Engineer: The target is the PTS transporter subunit EIIB from Pseudostreptobacillus hongkongensis: MAMFMSDEARALLIYEGIGKKENVDSLENCSTRIRVGVNNLDIINRNLLLEAGAKDIVIVGEDGVQIVMGNKTVPVMEELKKIMK

The starting design is an 88-residue minibinder: DFYEEIYRVLREEFGPSFENLPQKAADIVRRNPEGNFEELLQQVRQLVRQELQKNQGLTQEQEQYAYEILFVFIVYLRLEELRRRRRA

This is the structural model for those sequences.
């Protein structure tokens, strides 16, 4: 089944995978990556982020997660911001 | 509609023993709308495994395909629940 995922569905997976808003200190993006500052790296769910379409997941320091989304970054980030409110 | 497509694919690939699977999965999600997503996934995976055990002869690849279909399904069910809660 060639099921596509909407940007909103991808954003939900990222939201769950980064530990929901309770685990998120900061949220920003560039054109190809969503950048998340988190309280607890141990609860990041790599599998959910990969299912969301992440091409790579890069841990930065002790509290940073970069989710490489390529050209899906901006539309998915727009949906993620809505969920985070 | 997307949900009807999921029902169709499960029926076509796995037959009548999977006909009630989407409704059972939907019941799990609706019963715990704010529940931990990993716990919901575990409950749905257990449901699928129980149904697959009834259909002896399924390969590991068929089991994985069923899980992937239902994973997408429960993601969309959770998303609809989130949309509903934001309107309320």
């Amino acid at each position: 089944m060639a099921m596509f995922m909407s940007d909103e569905a991808r954003a939900l997976l990222i939201y769950e995978g980064i530990g929901k808003k309770e685990n998120v200190d900061s949220l920003e993006n560039c054109s190809t990556r969503i950048r998340v500052g988190v309280n607890n790296l141990d609860i990041i769910n790599r599998n959910l982020l990969l299912e969301a379409g992440a091409k790579d997941i890069v841990i930065v320091g002790e509290d940073g997660v970069q989710i490489v989304m390529g050209n899906k970054t901006v539309p998915v980030m727009e949906e993620l911001k809505k969920i985070m409110k | 509609d997307f949900y009807e497509e999921i029902y169709r694919v499960l029926r076509e690939e796995f037959g009548p023993s999977f006909e009630n699977l989407p409704q059972k999965a939907a019941d799990i999600v609706r019963r715990n709308p704010e529940g931990n997503f990993e716990e919901l996934l575990q409950q749905v995976r257990q449901l699928v495994r129980q149904e697959l055990q009834k259909n002896q002869g399924l390969t590991q690849e068929q089991e994985q395909y069923a899980y992937e279909i239902l994973f997408v399904f429960i993601v969309y069910l959770r998303l609809e629940e989130l949309r509903r809660r934001r309107r309320a």

Where do they meet?

Analyst: The binder's fourth helix lies against target Ala9, Leu12 and Leu13, with salt bridges to Glu8 and Glu16. Its third helix reaches target Leu48, and its first meets Met3 in the target's N-terminal loop. All structures and binding effects here are inferred by computation, not measured.

Engineer: The first step mutates the binder with p.Phe37Leu and p.Glu38Ala. Is that likely to strengthen binding?

Analyst: Yes, likely, and it becomes the baseline, the best design so far. Leu37 keeps only Glu16 of the ring's target partners, losing Leu13 and Leu48. Ala38 trades a hydrogen bond to target Asn45 for packing on Leu48. A small nonpolar group may suit that leucine, but neither mutation is isolated.

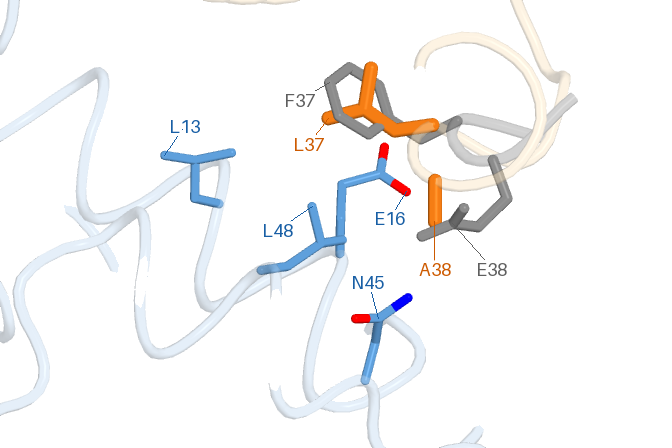
Mutations p.Phe37Leu and p.Glu38Ala, with old side chains gray, new ones orange, and target Leu13, Glu16, Asn45 and Leu48 blue. Only one of the repeated predictions is pictured each time, with dashes for its possible hydrogen bonds; the description keeps to bonds found in a majority of the models.

Engineer: I need a binder at least as good as the baseline. Does p.Arg11Val with p.Val72Ala clear that bar?

Analyst: No, it is predicted to fall short. Position 11 has no steady target contact either way. Ala72 packs on target Phe4, which valine only grazes, but binder Tyr76 loses its hydrogen bonds to target Ser6. The smaller side chain may let that loop shift.

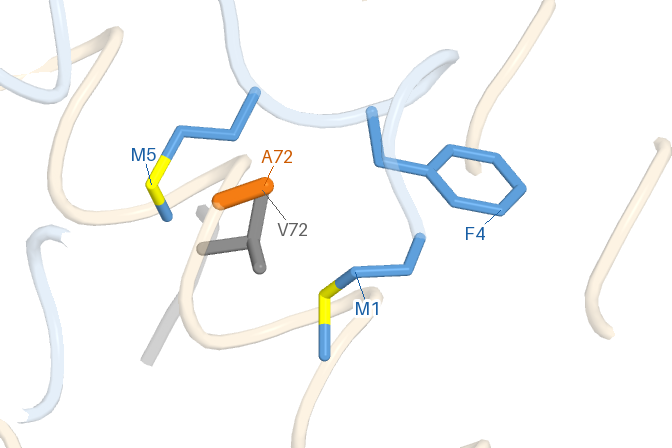
Mutation p.Val72Ala with target Met1, Phe4 and Met5.

Engineer: True or false: p.Leu37Ile with p.Arg78Met would cost some binding.

Analyst: True, the predicted loss is large, with no reliable placement on the target. In the baseline, binder Arg78 packs on target Leu12 and pairs with Glu16, which Leu37 also touches. Methionine cannot form that salt bridge, a plausible cause.

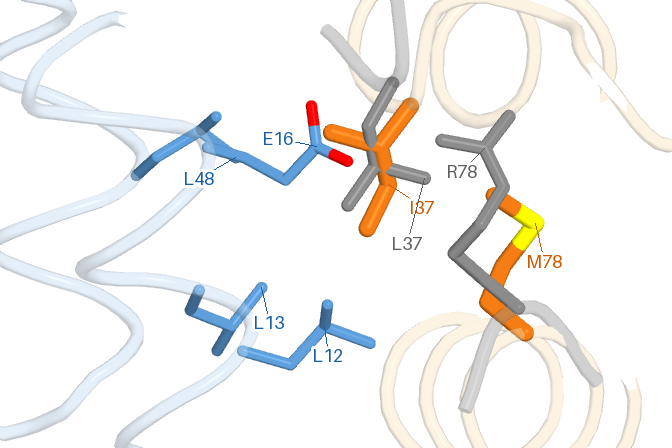
Mutations p.Leu37Ile and p.Arg78Met with target Leu12, Leu13, Glu16 and Leu48.

Engineer: Which direction does binding move with p.Leu37Ile and p.Ile69Glu?

Analyst: Upward, by prediction, and both carry forward. Ile37 adds contact with target Leu48. Where Ile69 only brushes target Met1, Glu69 packs along Met1, Ala2 and Met3 and hydrogen-bonds to the Ala2 and Met3 backbone. A carboxylate suits exposed backbone amides. Binder Glu5 and Val9 also reach this loop. Ile37 being tolerated here points to Arg78 in the previous step.

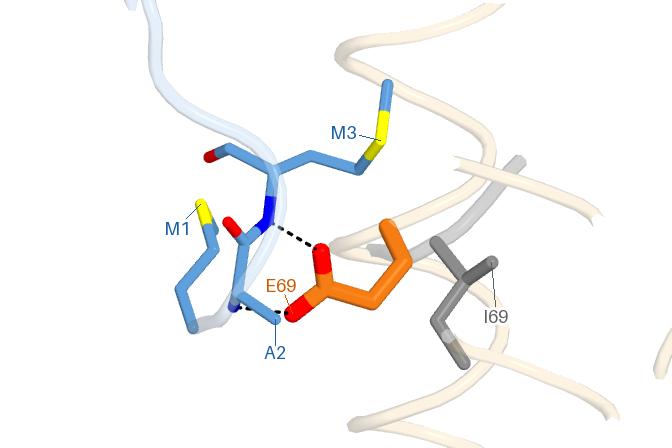
Mutation p.Ile69Glu with target Met1, Ala2 and Met3.

Engineer: Can a variant with p.Glu5Met and p.Glu69Val out-bind the baseline?

Analyst: No, it is predicted to fall far short, and has no dependable pose. Valine cannot make Glu69's backbone hydrogen bonds, which may release the target's loop. Glu5's contact with target Met3 is at stake too.

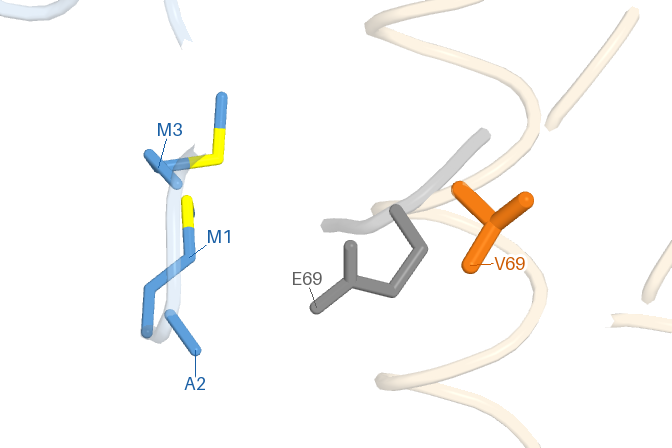
Mutation p.Glu69Val with target Met1, Ala2 and Met3.

Engineer: How's binding affected by p.Phe2Trp and p.Glu69Arg?

Analyst: Very negatively, in the model. Trp2 loses even a faint touch on target Met3. Arg69 keeps only Met3 packing, while binder Val9 and Glu68 lose the loop. Arginine donates hydrogen bonds, so it seems a poor substitute for an acceptor.

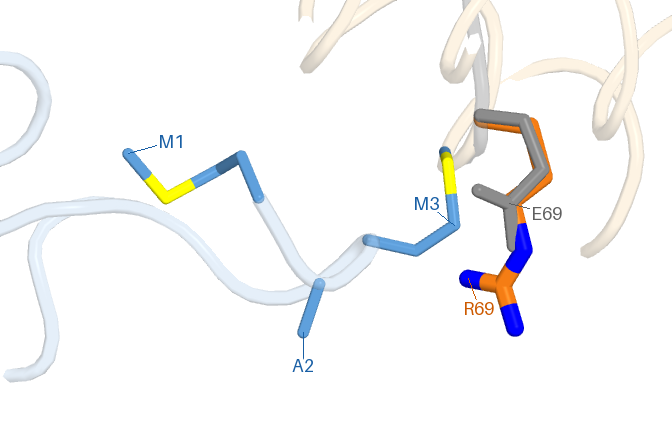
Mutation p.Glu69Arg with target Met1, Ala2 and Met3.

Engineer: Is p.Phe71Met likely to strengthen binding?

Analyst: Yes, likely, giving a new baseline. Met71 keeps the ring's packing on target Met5 and Glu51 but leaves Leu13, and binder Tyr67 gains a hydrogen bond to Glu51. The flexible chain may make room for that. The gain comes despite binder Glu68 losing target Met1, and Arg86 losing hydrogen bonds to the target's Lys82 and Ile83 backbone.

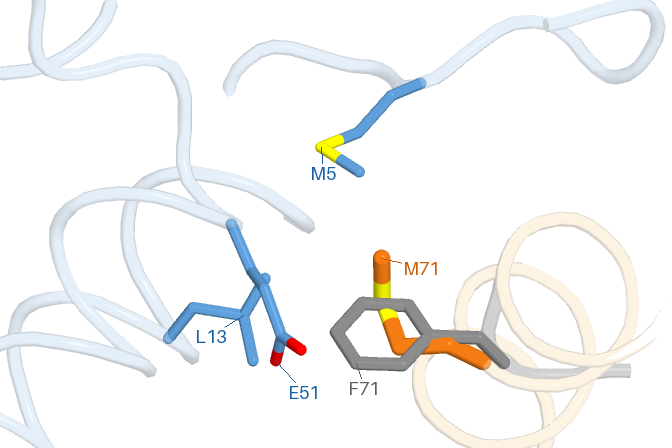
Mutation p.Phe71Met with target Met5, Leu13 and Glu51.

Engineer: Does p.Val72Ala alone at least match that baseline?

Analyst: No, its predicted binding is far weaker. Val72 packs on target Met1 and Met3, alanine only on Met3. Binder Glu69 also loses Met1, and Val9 loses Ala2. New contacts elsewhere don't compensate, suggesting that valine's bulk supports the loop.

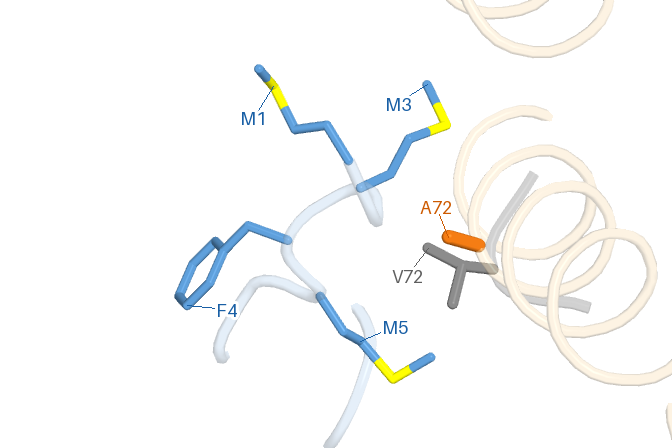
Mutation p.Val72Ala with target Met1, Met3, Phe4 and Met5.

Engineer: True or false: p.Phe73His with p.Leu79Phe would cost some binding.

Analyst: True, a large loss is predicted, and the pose becomes uncertain. Baseline Phe73 packs on target Met3, and Leu79 fits against Glu8, Ala9 and Leu12. Histidine may be too polar for the first spot, or phenylalanine too bulky for the second.

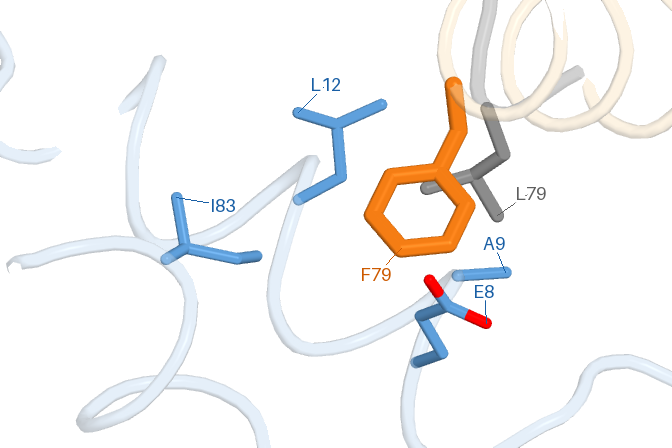
Mutation p.Leu79Phe laid onto the baseline's pose, with target Glu8, Ala9, Leu12 and Ile83.

Engineer: Which way does binding go with p.Val75Ala and p.Arg78Phe?

Analyst: Sharply downward in the prediction, with no trustworthy pose. Alanine would cover less of target Ala9 and Leu13 than Val75 does, and phenylalanine cannot replace Arg78's salt bridge to target Glu16. Either could be responsible.

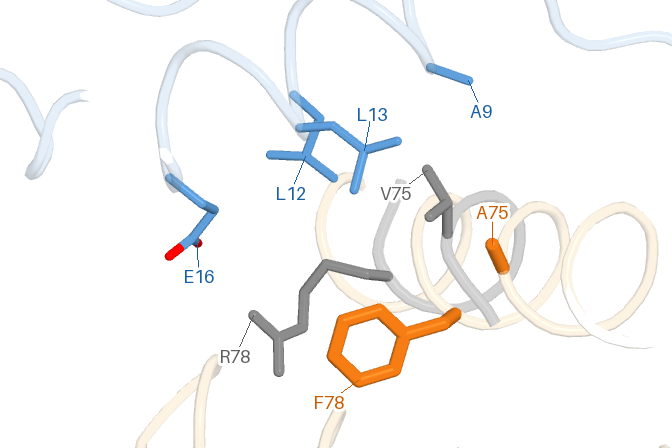
Mutations p.Val75Ala and p.Arg78Phe laid onto the baseline's pose, with target Ala9, Leu12, Leu13 and Glu16.

Engineer: Can p.Asn36Glu with p.Ile37Leu out-bind the baseline?

Analyst: Yes, it is expected to, and both are kept. Asn36 has no steady target contact, whereas Glu36 forms a salt bridge with target Lys20, though it also nears the like-charged Glu16. Position 37 packs on Glu16 either way, so the new charge pair is the likelier explanation.

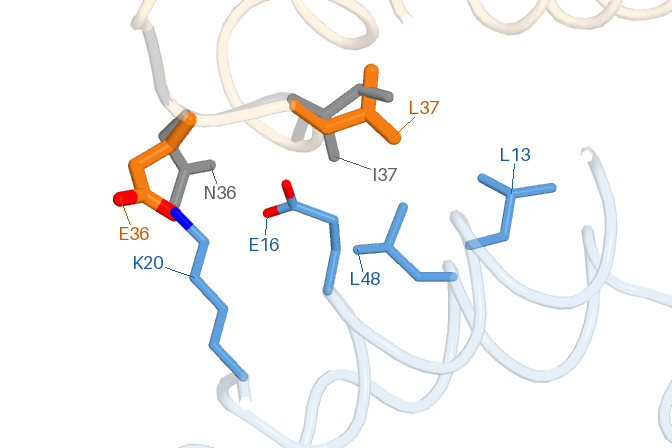
Mutations p.Ile37Leu and p.Asn36Glu with target Leu13, Glu16, Lys20 and Leu48.

Engineer: How's binding affected by p.Ile6Val and p.Phe73Leu?

Analyst: Negatively, by a wide predicted margin. Val6 still packs on target Met3, Leu73 loses the ring's light touch there, and binder Glu69 loses target Met1. These small changes don't explain so large a drop.

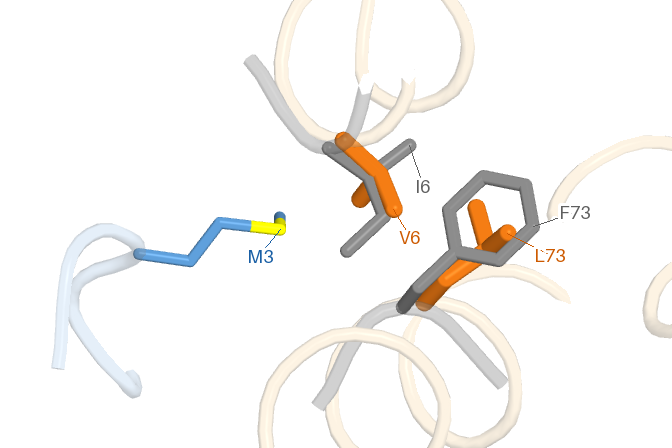
Mutations p.Ile6Val and p.Phe73Leu with target Met3.

Engineer: Are p.Glu5Val and p.Tyr76Val likely to strengthen binding?

Analyst: No, they probably weaken it greatly. Position 5 still packs on target Met3. Tyr76 packs on target Ser6 and hydrogen-bonds to the Phe4 and Ser6 backbone, whereas Val76 makes no steady contact. Losing the tyrosine's reach and hydroxyl is the likelier cause.

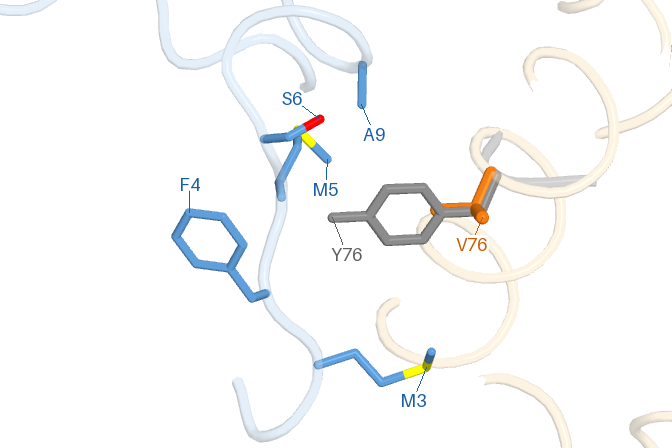
Mutation p.Tyr76Val with target Met3, Phe4, Met5, Ser6 and Ala9.

Engineer: Is the p.Leu41Gln variant at least as good as the baseline?

Analyst: No, it is predicted to be far worse. Leu41 only skims target Leu13, Leu48 and Glu51, while Gln41 packs on Leu48. Despite other new contacts, binder Glu69 loses target Met1 and its bond to Ala2, and Met71 loses Met5. A polar amide beside those leucines may shift the whole fit.

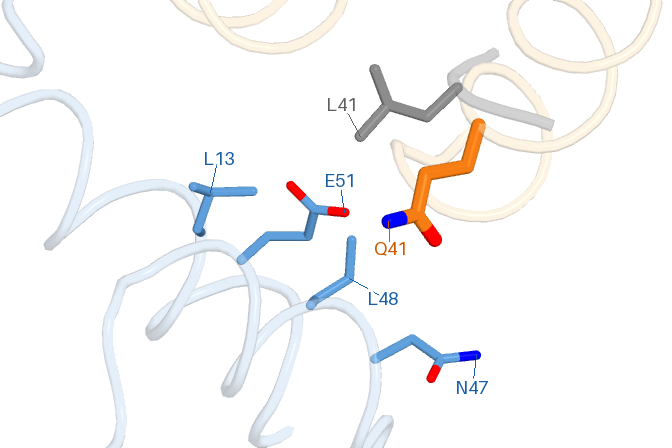
Mutation p.Leu41Gln with target Leu13, Asn47, Leu48 and Glu51.

Engineer: True or false: p.Leu37Lys with p.Tyr76Phe would cost some binding.

Analyst: True, much predicted binding is lost, and no convincing pose emerges. Phenylalanine lacks the hydroxyl that bonds to the target's Phe4 and Ser6 backbone. Lysine puts a charge where Leu37 packs on target Glu16, so the hydroxyl cannot take all the blame with certainty.

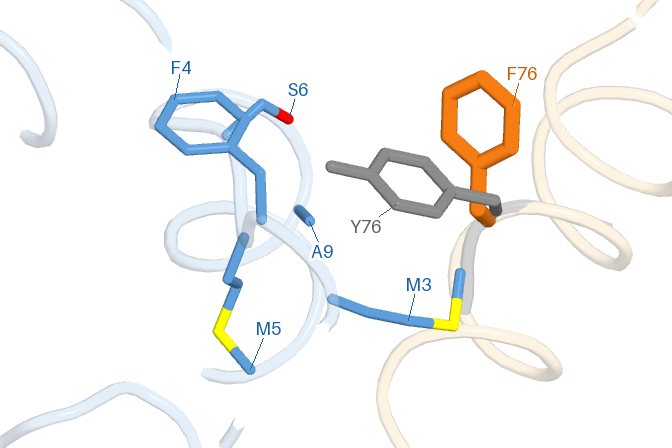
Mutation p.Tyr76Phe laid onto the baseline's pose, with target Met3, Phe4, Met5, Ser6 and Ala9.

Engineer: Which direction does binding move with p.Ile6Val and p.Val72Ala?

Analyst: Steeply downward, by prediction. Val6 keeps target Met3, but where Val72 packs on target Met1, Met3 and Met5, alanine only grazes the last two. Binder Tyr76 also loses its backbone hydrogen bonds. This fits the earlier result for p.Val72Ala alone.

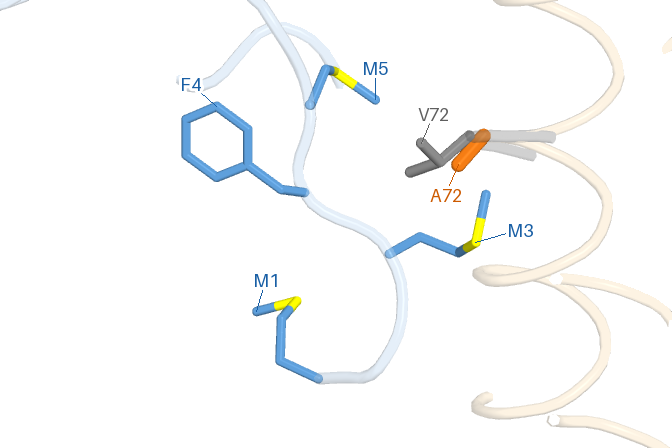
Mutation p.Val72Ala with target Met1, Met3, Phe4 and Met5.

Engineer: Which design comes out best?

Analyst: The one carrying p.Asn36Glu, p.Phe37Leu, p.Glu38Ala, p.Ile69Glu and p.Phe71Met. It is predicted to bind far better than the start, with a confidently modelled interface.

Its sequence is: DFYEEIYRVLREEFGPSFENLPQKAADIVRRNPEGELAELLQQVRQLVRQELQKNQGLTQEQEQYAYEELMVFIVYLRLEELRRRRRA

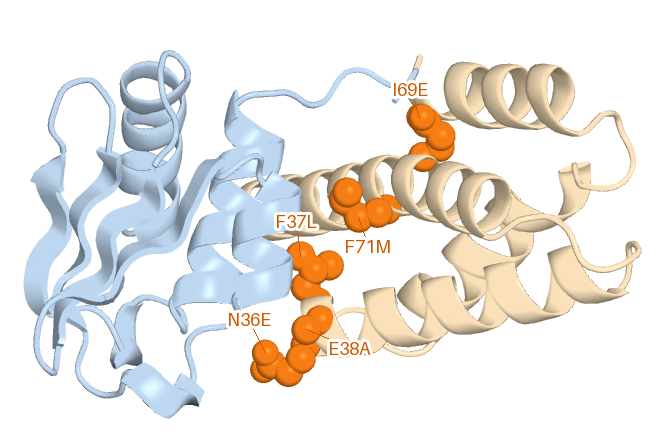
The final complex, target pale blue and binder pale orange, with side chains that differ from the start as orange spheres.

Engineer: What does this target want from a binder?

Analyst: The predictions favor holding its N-terminal loop by both backbone and side chains: hydrogen bonds from binder Glu69 and Tyr76, and nonpolar packing from Val72 and Ile6. Against the target's Ala9, Leu12 and Leu13, they favor the aliphatic Val75 and Leu79. Around these, binder Glu36, Arg78 and Arg83 pair with target Lys20, Glu16 and Glu8, respectively. Flexible Met71 suits the spot by target Met5 and Glu51, with Leu37 and Ala38 along the edge.

The clearest things to avoid are shrinking Val72 and putting glutamine at binder position 41. Replacing Glu69, Tyr76 or Arg78 with side chains that cannot make their polar bonds is also disfavored, though that evidence comes only from paired mutations.